Student: The target is a Nif11 domain-containing protein from Clostridium: MSTELSTIEKEIKTKELFLNIFQEKGVSIEELKEAICQSYIDEGFDCKTFDDIPIEEMQTAILDCYEAGGLSFKNMDEVFAHDFDEED

The starting nanobody is: EVQLVESGGGVVQPGGSLRLSCAASGFTVEDYIMSWVRQAPGKGPEWVSSIYMKLGVILYADSVKGRFTISRDNSKNTLYLQMNSLRPEDTALYYCARDDNLPGHSKYDVSSQGTLVTVSS

This is the structural model for those sequences.
């Protein structure tokens, strides 16, 4: 079953997936957002909050991370279509 | 073969410092989220710090912020944990672990055996 997502829904899911990659026991979502935002500030991006990070940077990071983990996707639409729960 | 080998543990007085190393083989540390985890006697594993080198994302547990520094040397495929201002409660077996880089699961698919850090007078 395929699901069509709006642009806003895709952006929300991209942020959720990006955060989930770095999720650690004992780190709040707020702390995680701050740490990621700081990494982009350190690279020279004009970011004050996590939401200031360009969505394209998050997409690239997700695709690169999954590639190392053995999942090759051409774009985020393929990621959204993939059923991670069934691969468990 | 994928392997992580840590070193650098030992006995140190409170306020002292140690530097742990974790050498990887069979994969490039830069591609993975890498973590340090510790386990005190009789307790469960406690996450300490993580680094994702492609983005420069670095995370620390609250208990170690300001005292521990995670870093790497890509030319040596090696992860480091610089531990300063050590306290008795930092006493634990420390090991490094590779994240599977996938959502929703057990995060670590490769771990080292661990090196003991004892902080006592």
């Amino acid at each position: 079953m395929s699901t069509e997502l709006s642009t806003i829904e895709k952006e929300i899911k991209t942020k959720e997936l990006f955060l989930n990659i770095f999720q650690e026991k004992g780190v709040s979502i707020e702390e995680l957002k701050e740490a990621i935002c700081q990494s982009y500030i350190d690279e020279g991006f004009d970011c004050k909050t996590f939401d200031d990070i360009p969505i394209e940077e998050m997409q690239t990071a997700i695709l690169d991370c999954y590639e190392a983990g053995g999942l090759s996707f051409k774009n985020m639409d393929e990621v959204f279509a993939h059923d991670f729960d069934e691969e468990d | 073969e994928v392997q992580l080998v840590e070193s650098g543990g030992g006995v140190v007085q409170p306020g002292g410092s140690l530097r742990l190393s974790c050498a990887a083989s069979g994969f490039t540390v830069e591609d993975y989220i890498m973590s340090w985890v510790r386990q005190a006697p009789g307790k469960g594993p406690e996450w300490v710090s993580s680094i994702y080198m492609k983005l420069g994302v670095i995370l620390y547990a609250d208990s170690v912020k300001g005292r521990f520094t995670i870093s790497r040397d890509n030319s040596k495929n090696t992860l480091y944990l610089q531990m300063n201002s050590l306290r008795p409660e930092d006493t634990a077996l420390y090991y490094c672990a590779r994240d599977d880089n996938l959502p929703g699961h057990s995060k670590y698919d490769v771990s080292s055996q661990g090196t003991l850090v004892t902080v006592s007078s």

Tutor: All structures and outcomes here come from comparing computed models of the interface, not from measurements.

Student: Would the binder substitutions D31N and I33V strengthen the predicted grip?

Tutor: No, the modelled grip weakens, so the starting design remains the incumbent. Binder I33 rests against target I21 and F22, while the shorter valine only grazes I21. Position 31 skims target A68 either way. Lost hydrophobic contact is a plausible cause, though the substitutions are not tested separately.

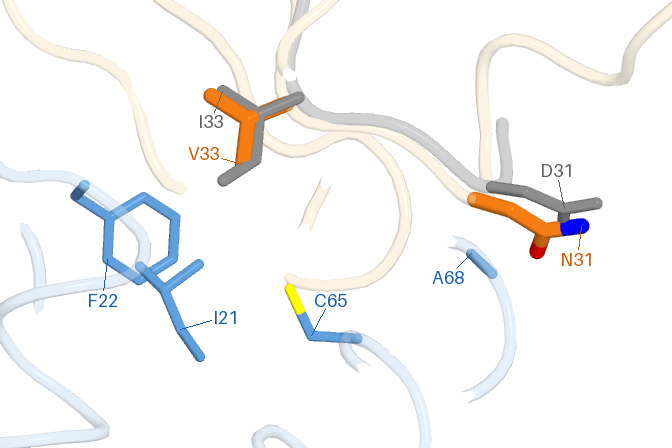
I33V and D31N, with old side chains gray, new ones orange, and target I21, F22, C65 and A68 blue. These views use one predicted model apiece and draw its polar contacts as dashes; the discussion ignores those that don't recur across predictions.

Student: Do N101L and K107D compromise predicted binding?

Tutor: Yes, severely, and the model cannot place the binder reliably. In the incumbent, N101 hydrogen-bonds to the target backbone at C65, and K107 at I21 and Q23. Neither new side chain normally donates hydrogen bonds, which may explain the loss.

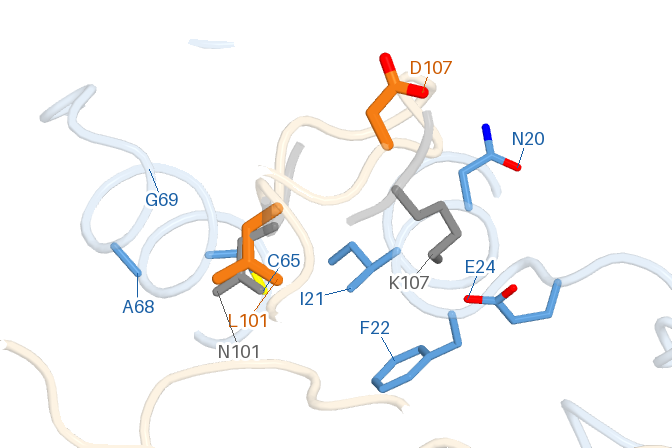
N101L and K107D, with target I21, E24 and C65.

Student: Do S50Y, Y52G and H105S improve modelled binding?

Tutor: Yes, and this design becomes the incumbent. Binder S50 only brushes target E24, but tyrosine there lies against target F22 and hydrogen-bonds to its backbone. Binder G52 gives up packing on target F22 and C65, while binder M53 picks up both, plus D64. Position 105 makes no lasting contact either way, so the new tyrosine seems the likeliest contributor.

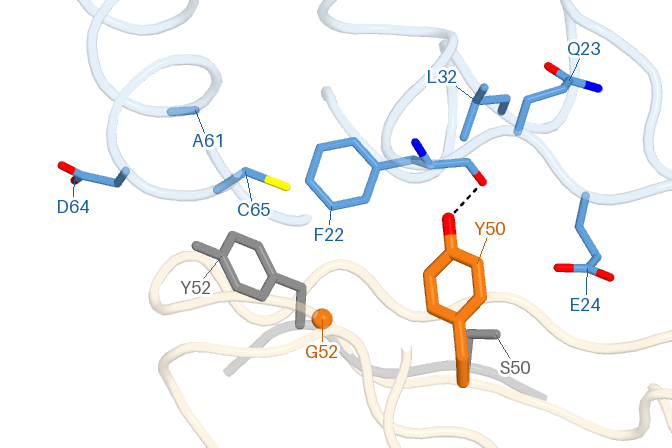
S50Y and Y52G, with target F22, D64 and C65.

Student: Would Y32W, L59W and S106R tighten the computed grip?

Tutor: No, it is predicted to be far weaker, with no dependable pose. Binder Y32 had hydrogen-bonded to the backbone of target A68, and binder L59 had nestled among target V27, L32 and A35. Position 106 had no stable partner. The tryptophans may be too bulky, but no new contacts are available to confirm that.

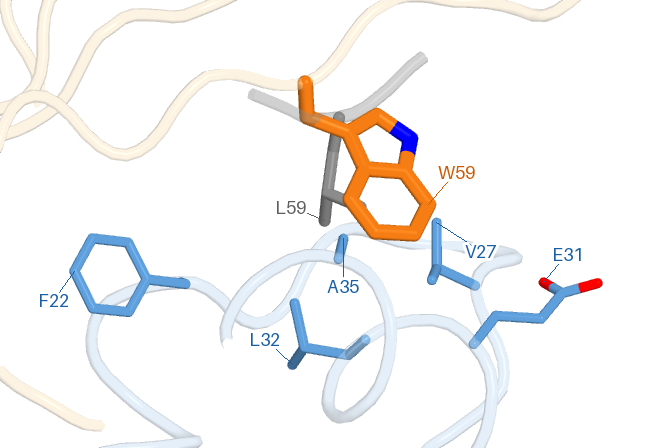
L59W, with target V27, L32 and A35.

Student: Do Y50I, L102S and P103L compromise predicted binding relative to the incumbent?

Tutor: Yes, greatly. Binder I50 meets target E24 but loses the packing and hydrogen bond with F22. The small, polar binder S102 lets go of target G69 and L71. Leucine at 103 keeps target Y66 and trades F84 for I21 and C65, apparently without making up the difference.

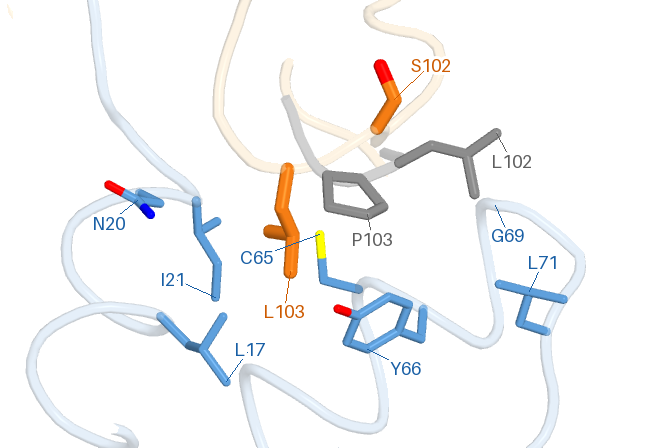
P103L and L102S, with target I21, Y66, G69 and L71.

Student: Do Y50W and N101T improve binding in the model?

Tutor: No, predicted binding is much worse, and the placement becomes uncertain. Both original residues hydrogen-bond to the target backbone, at F22 and C65 respectively. A larger ring and a shorter, branched side chain may be unable to reproduce that geometry.

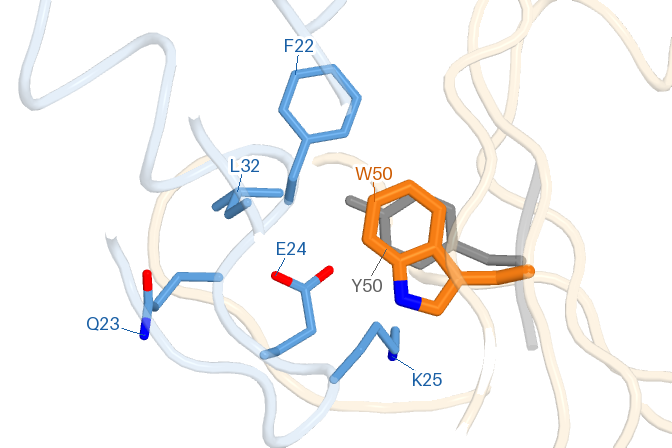
Y50W, with target F22, Q23 and E24.

Student: Would G52Y and L55I strengthen the modelled hold?

Tutor: Yes, predicted binding strengthens, making this the incumbent. The restored binder Y52 covers target F22 and C65, taking over from binder M53. Leucine at 55 had leaned on target S39 and Y40; isoleucine keeps Y40, reaches F18 and F22, and hydrogen-bonds to S39 through its own backbone. Together they seem to fit this aromatic patch more fully.

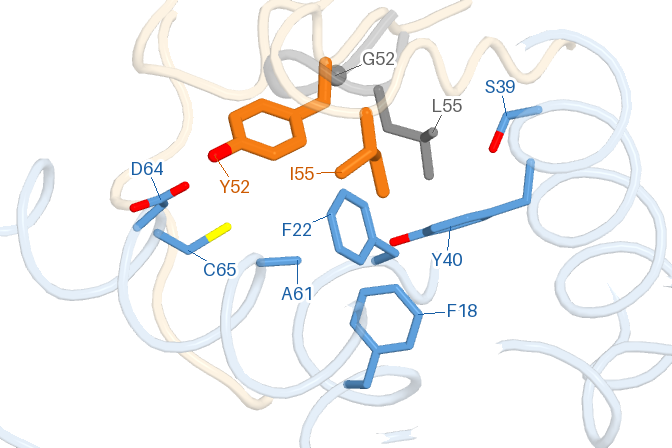
L55I and G52Y, with target F18, F22, Y40 and C65.

Student: Are G56I and P103I expected to compromise binding?

Tutor: Yes, by a wide margin. Binder position 56 still makes only glancing contact. Binder P103 sits against target L17, I21 and Y66, and isoleucine adds N20, I62 and C65. Elsewhere, binder I33 loses target F22, and binder S106 loses its hydrogen bond to target E24. The extra bulk may disturb the fit, though the local contacts do not explain the drop.

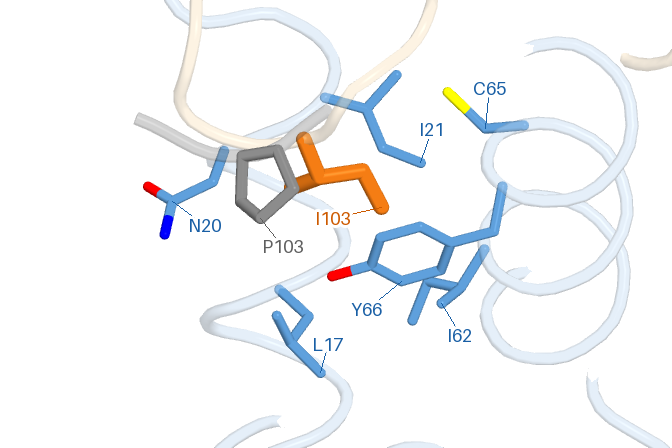
P103I, with target L17, I21, I62 and Y66.

Student: Do Y32F and P103Q improve predicted binding?

Tutor: No, they make it far worse. Binder F32 still touches target A68 but lacks the hydroxyl to bond with its backbone. Glutamine at 103 loses proline's contacts with target L17, I21 and Y66, a largely hydrophobic surface. Either loss could matter.

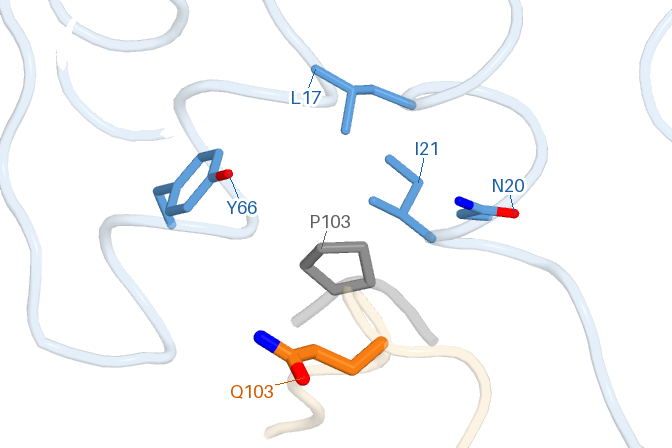
P103Q, with target L17, I21 and Y66.

Student: Would I33V, I58A and Y108R give a firmer computed grip?

Tutor: No, a much weaker one is predicted, without a trustworthy pose. Binder I33 had pressed against target F22, while positions 58 and 108 only skimmed target A35 and E24. Trimming hydrophobic side chains could cost packing, but this trial cannot assign the blame.

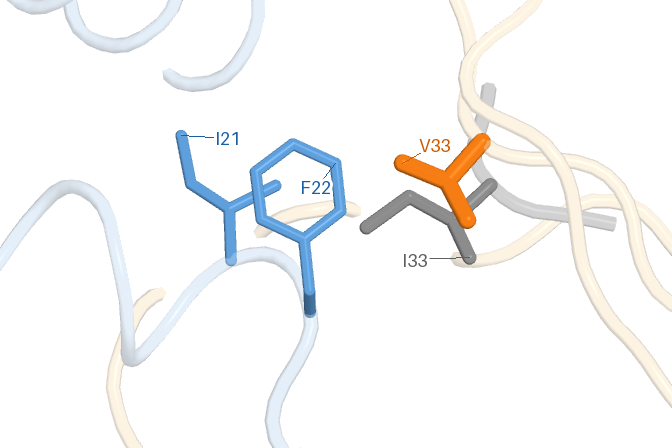
I33V, with target I21 and F22.

Student: Do D31T and S106G compromise modelled binding?

Tutor: Yes, it falls below the incumbent's. Binder S106 hydrogen-bonds to target E24 and the backbone of Q23; glycine, with no hydroxyl, does neither. Position 31 stays peripheral, and binder I55 loses target F18 and F22. A new salt bridge from binder K54 to target D64 apparently cannot compensate.

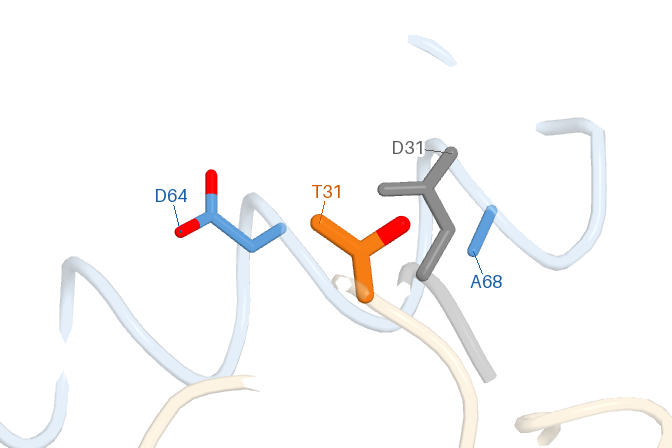
D31T, with target D64 and A68.

Student: Do I33S and Y52S improve computed binding?

Tutor: No, they worsen it. Binder S33 loses target F22, while binder S52 keeps that contact but loses target C65. Binder Y50 also drops its hydrogen bond to the target backbone. Small polar side chains probably cover this hydrophobic area poorly.

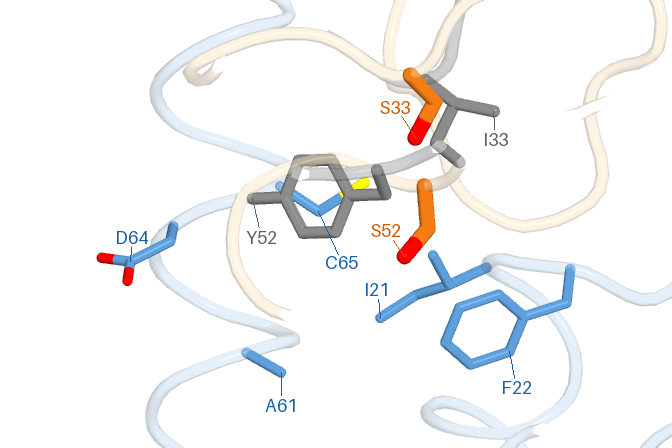
Y52S and I33S, with target I21, F22 and C65.

Student: Would D31T and N101Y strengthen the predicted grip?

Tutor: No, it weakens in the model. Binder N101 touches target C65; tyrosine adds I21 and a hydrogen bond to N20. Position 31 goes from grazing target A68 to resting on D64. However, binder Y32 loses its bond to target A68, and binder Y52 leaves target C65 for A61 and D64, suggesting an unfavorable rearrangement.

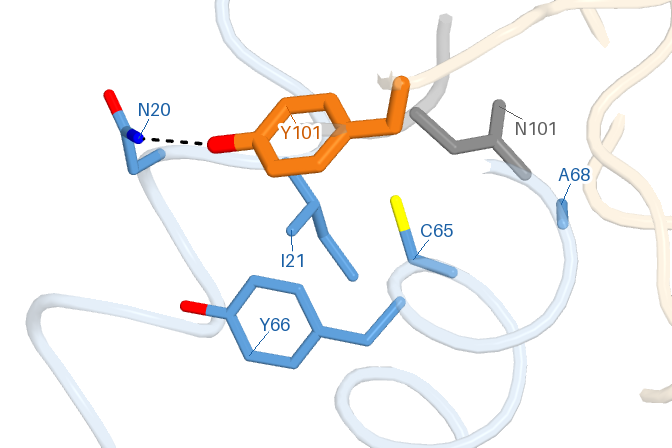
N101Y, with target N20, I21 and C65.

Student: Do Y50I, P103Q and G104H compromise expected binding?

Tutor: Yes, heavily, and no credible arrangement emerges. This removes the binder's Y50 ring from target F22 and its proline from target L17, I21 and Y66. Binder G104 had shared a backbone-to-backbone hydrogen bond with target N20, a close approach that histidine might obstruct.

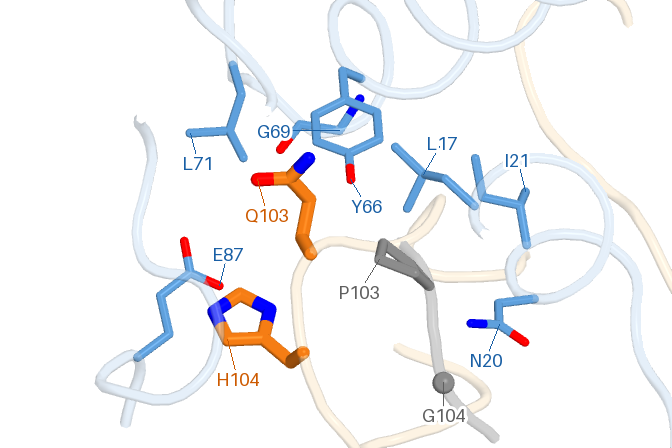
P103Q and G104H laid onto the earlier design's pose, with target L17, N20, I21 and Y66.

Student: Do N101F and S106K improve modelled binding?

Tutor: No, it becomes much worse. Binder position 101 switches from target C65 to I21, and lysine at 106 replaces serine's hydrogen bonds with a salt bridge to target E24. Binder Y32 again loses its backbone partner, and binder D31 approaches the like-charged target D64. The new charge pair seems insufficient to offset these changes.

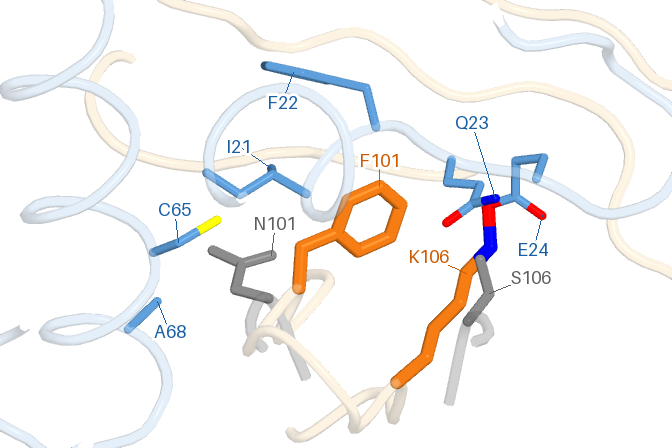
N101F and S106K, with target I21, Q23, E24 and C65.

Student: Would N101I and P103T strengthen the computed hold?

Tutor: No, it is predicted to weaken sharply, and the pose shifts. Binder I101 leaves target C65 for I21. Binder T103 keeps target Y66 but exchanges L17 and I21 for G69 and L71. With binder Y32 losing its hydrogen bond too, the altered loop may be seating the whole binder less well.

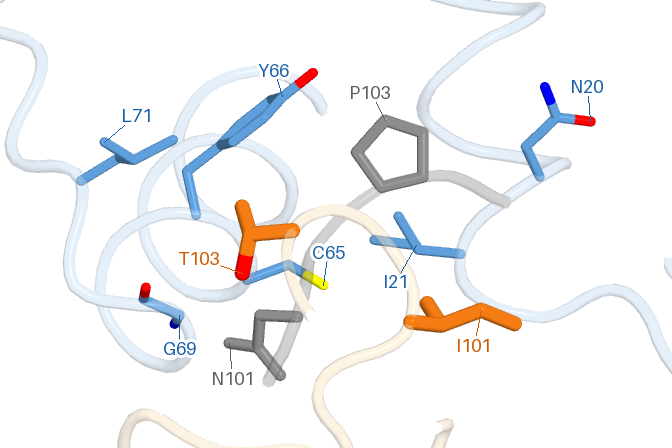
P103T and N101I, with the old binder laid onto the new pose and target I21, C65, Y66 and L71.

Student: Which design comes out best overall?

Tutor: The predictions favor the incumbent from the seventh trial. It carries S50Y, L55I and H105S, with Y52 restored: EVQLVESGGGVVQPGGSLRLSCAASGFTVEDYIMSWVRQAPGKGPEWVSYIYMKIGVILYADSVKGRFTISRDNSKNTLYLQMNSLRPEDTALYYCARDDNLPGSSKYDVSSQGTLVTVSS

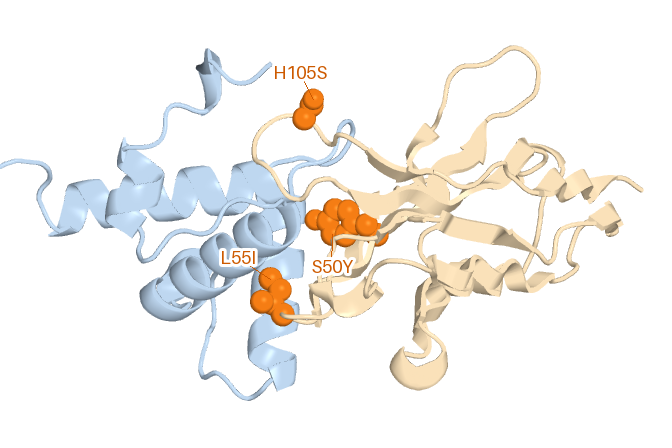
The final complex, with the target pale blue, the binder pale orange, and side chains that differ from the start as orange spheres.

Student: What does this target want from a binder?

Tutor: Substitutions always come in groups here, so individual roles are inferred. The predictions favor surrounding target F22 with binder tyrosines at 50 and 52 and branched hydrophobic residues at 33, 55 and 57. They also favor a compact binder loop: N101 against target C65, proline at 103 against target L17, I21 and Y66, and glycine at 104 beside target N20. Hydroxyl-bearing side chains at binder 32, 50 and 106 suit the target backbone at A68, F22 and Q23.

The models argue against shrinking binder I33, replacing N101 or P103, or trading those hydrogen bonds for bulk or charge. Even with added contacts or salt bridges, variants that disturb this arrangement are predicted to bind less well.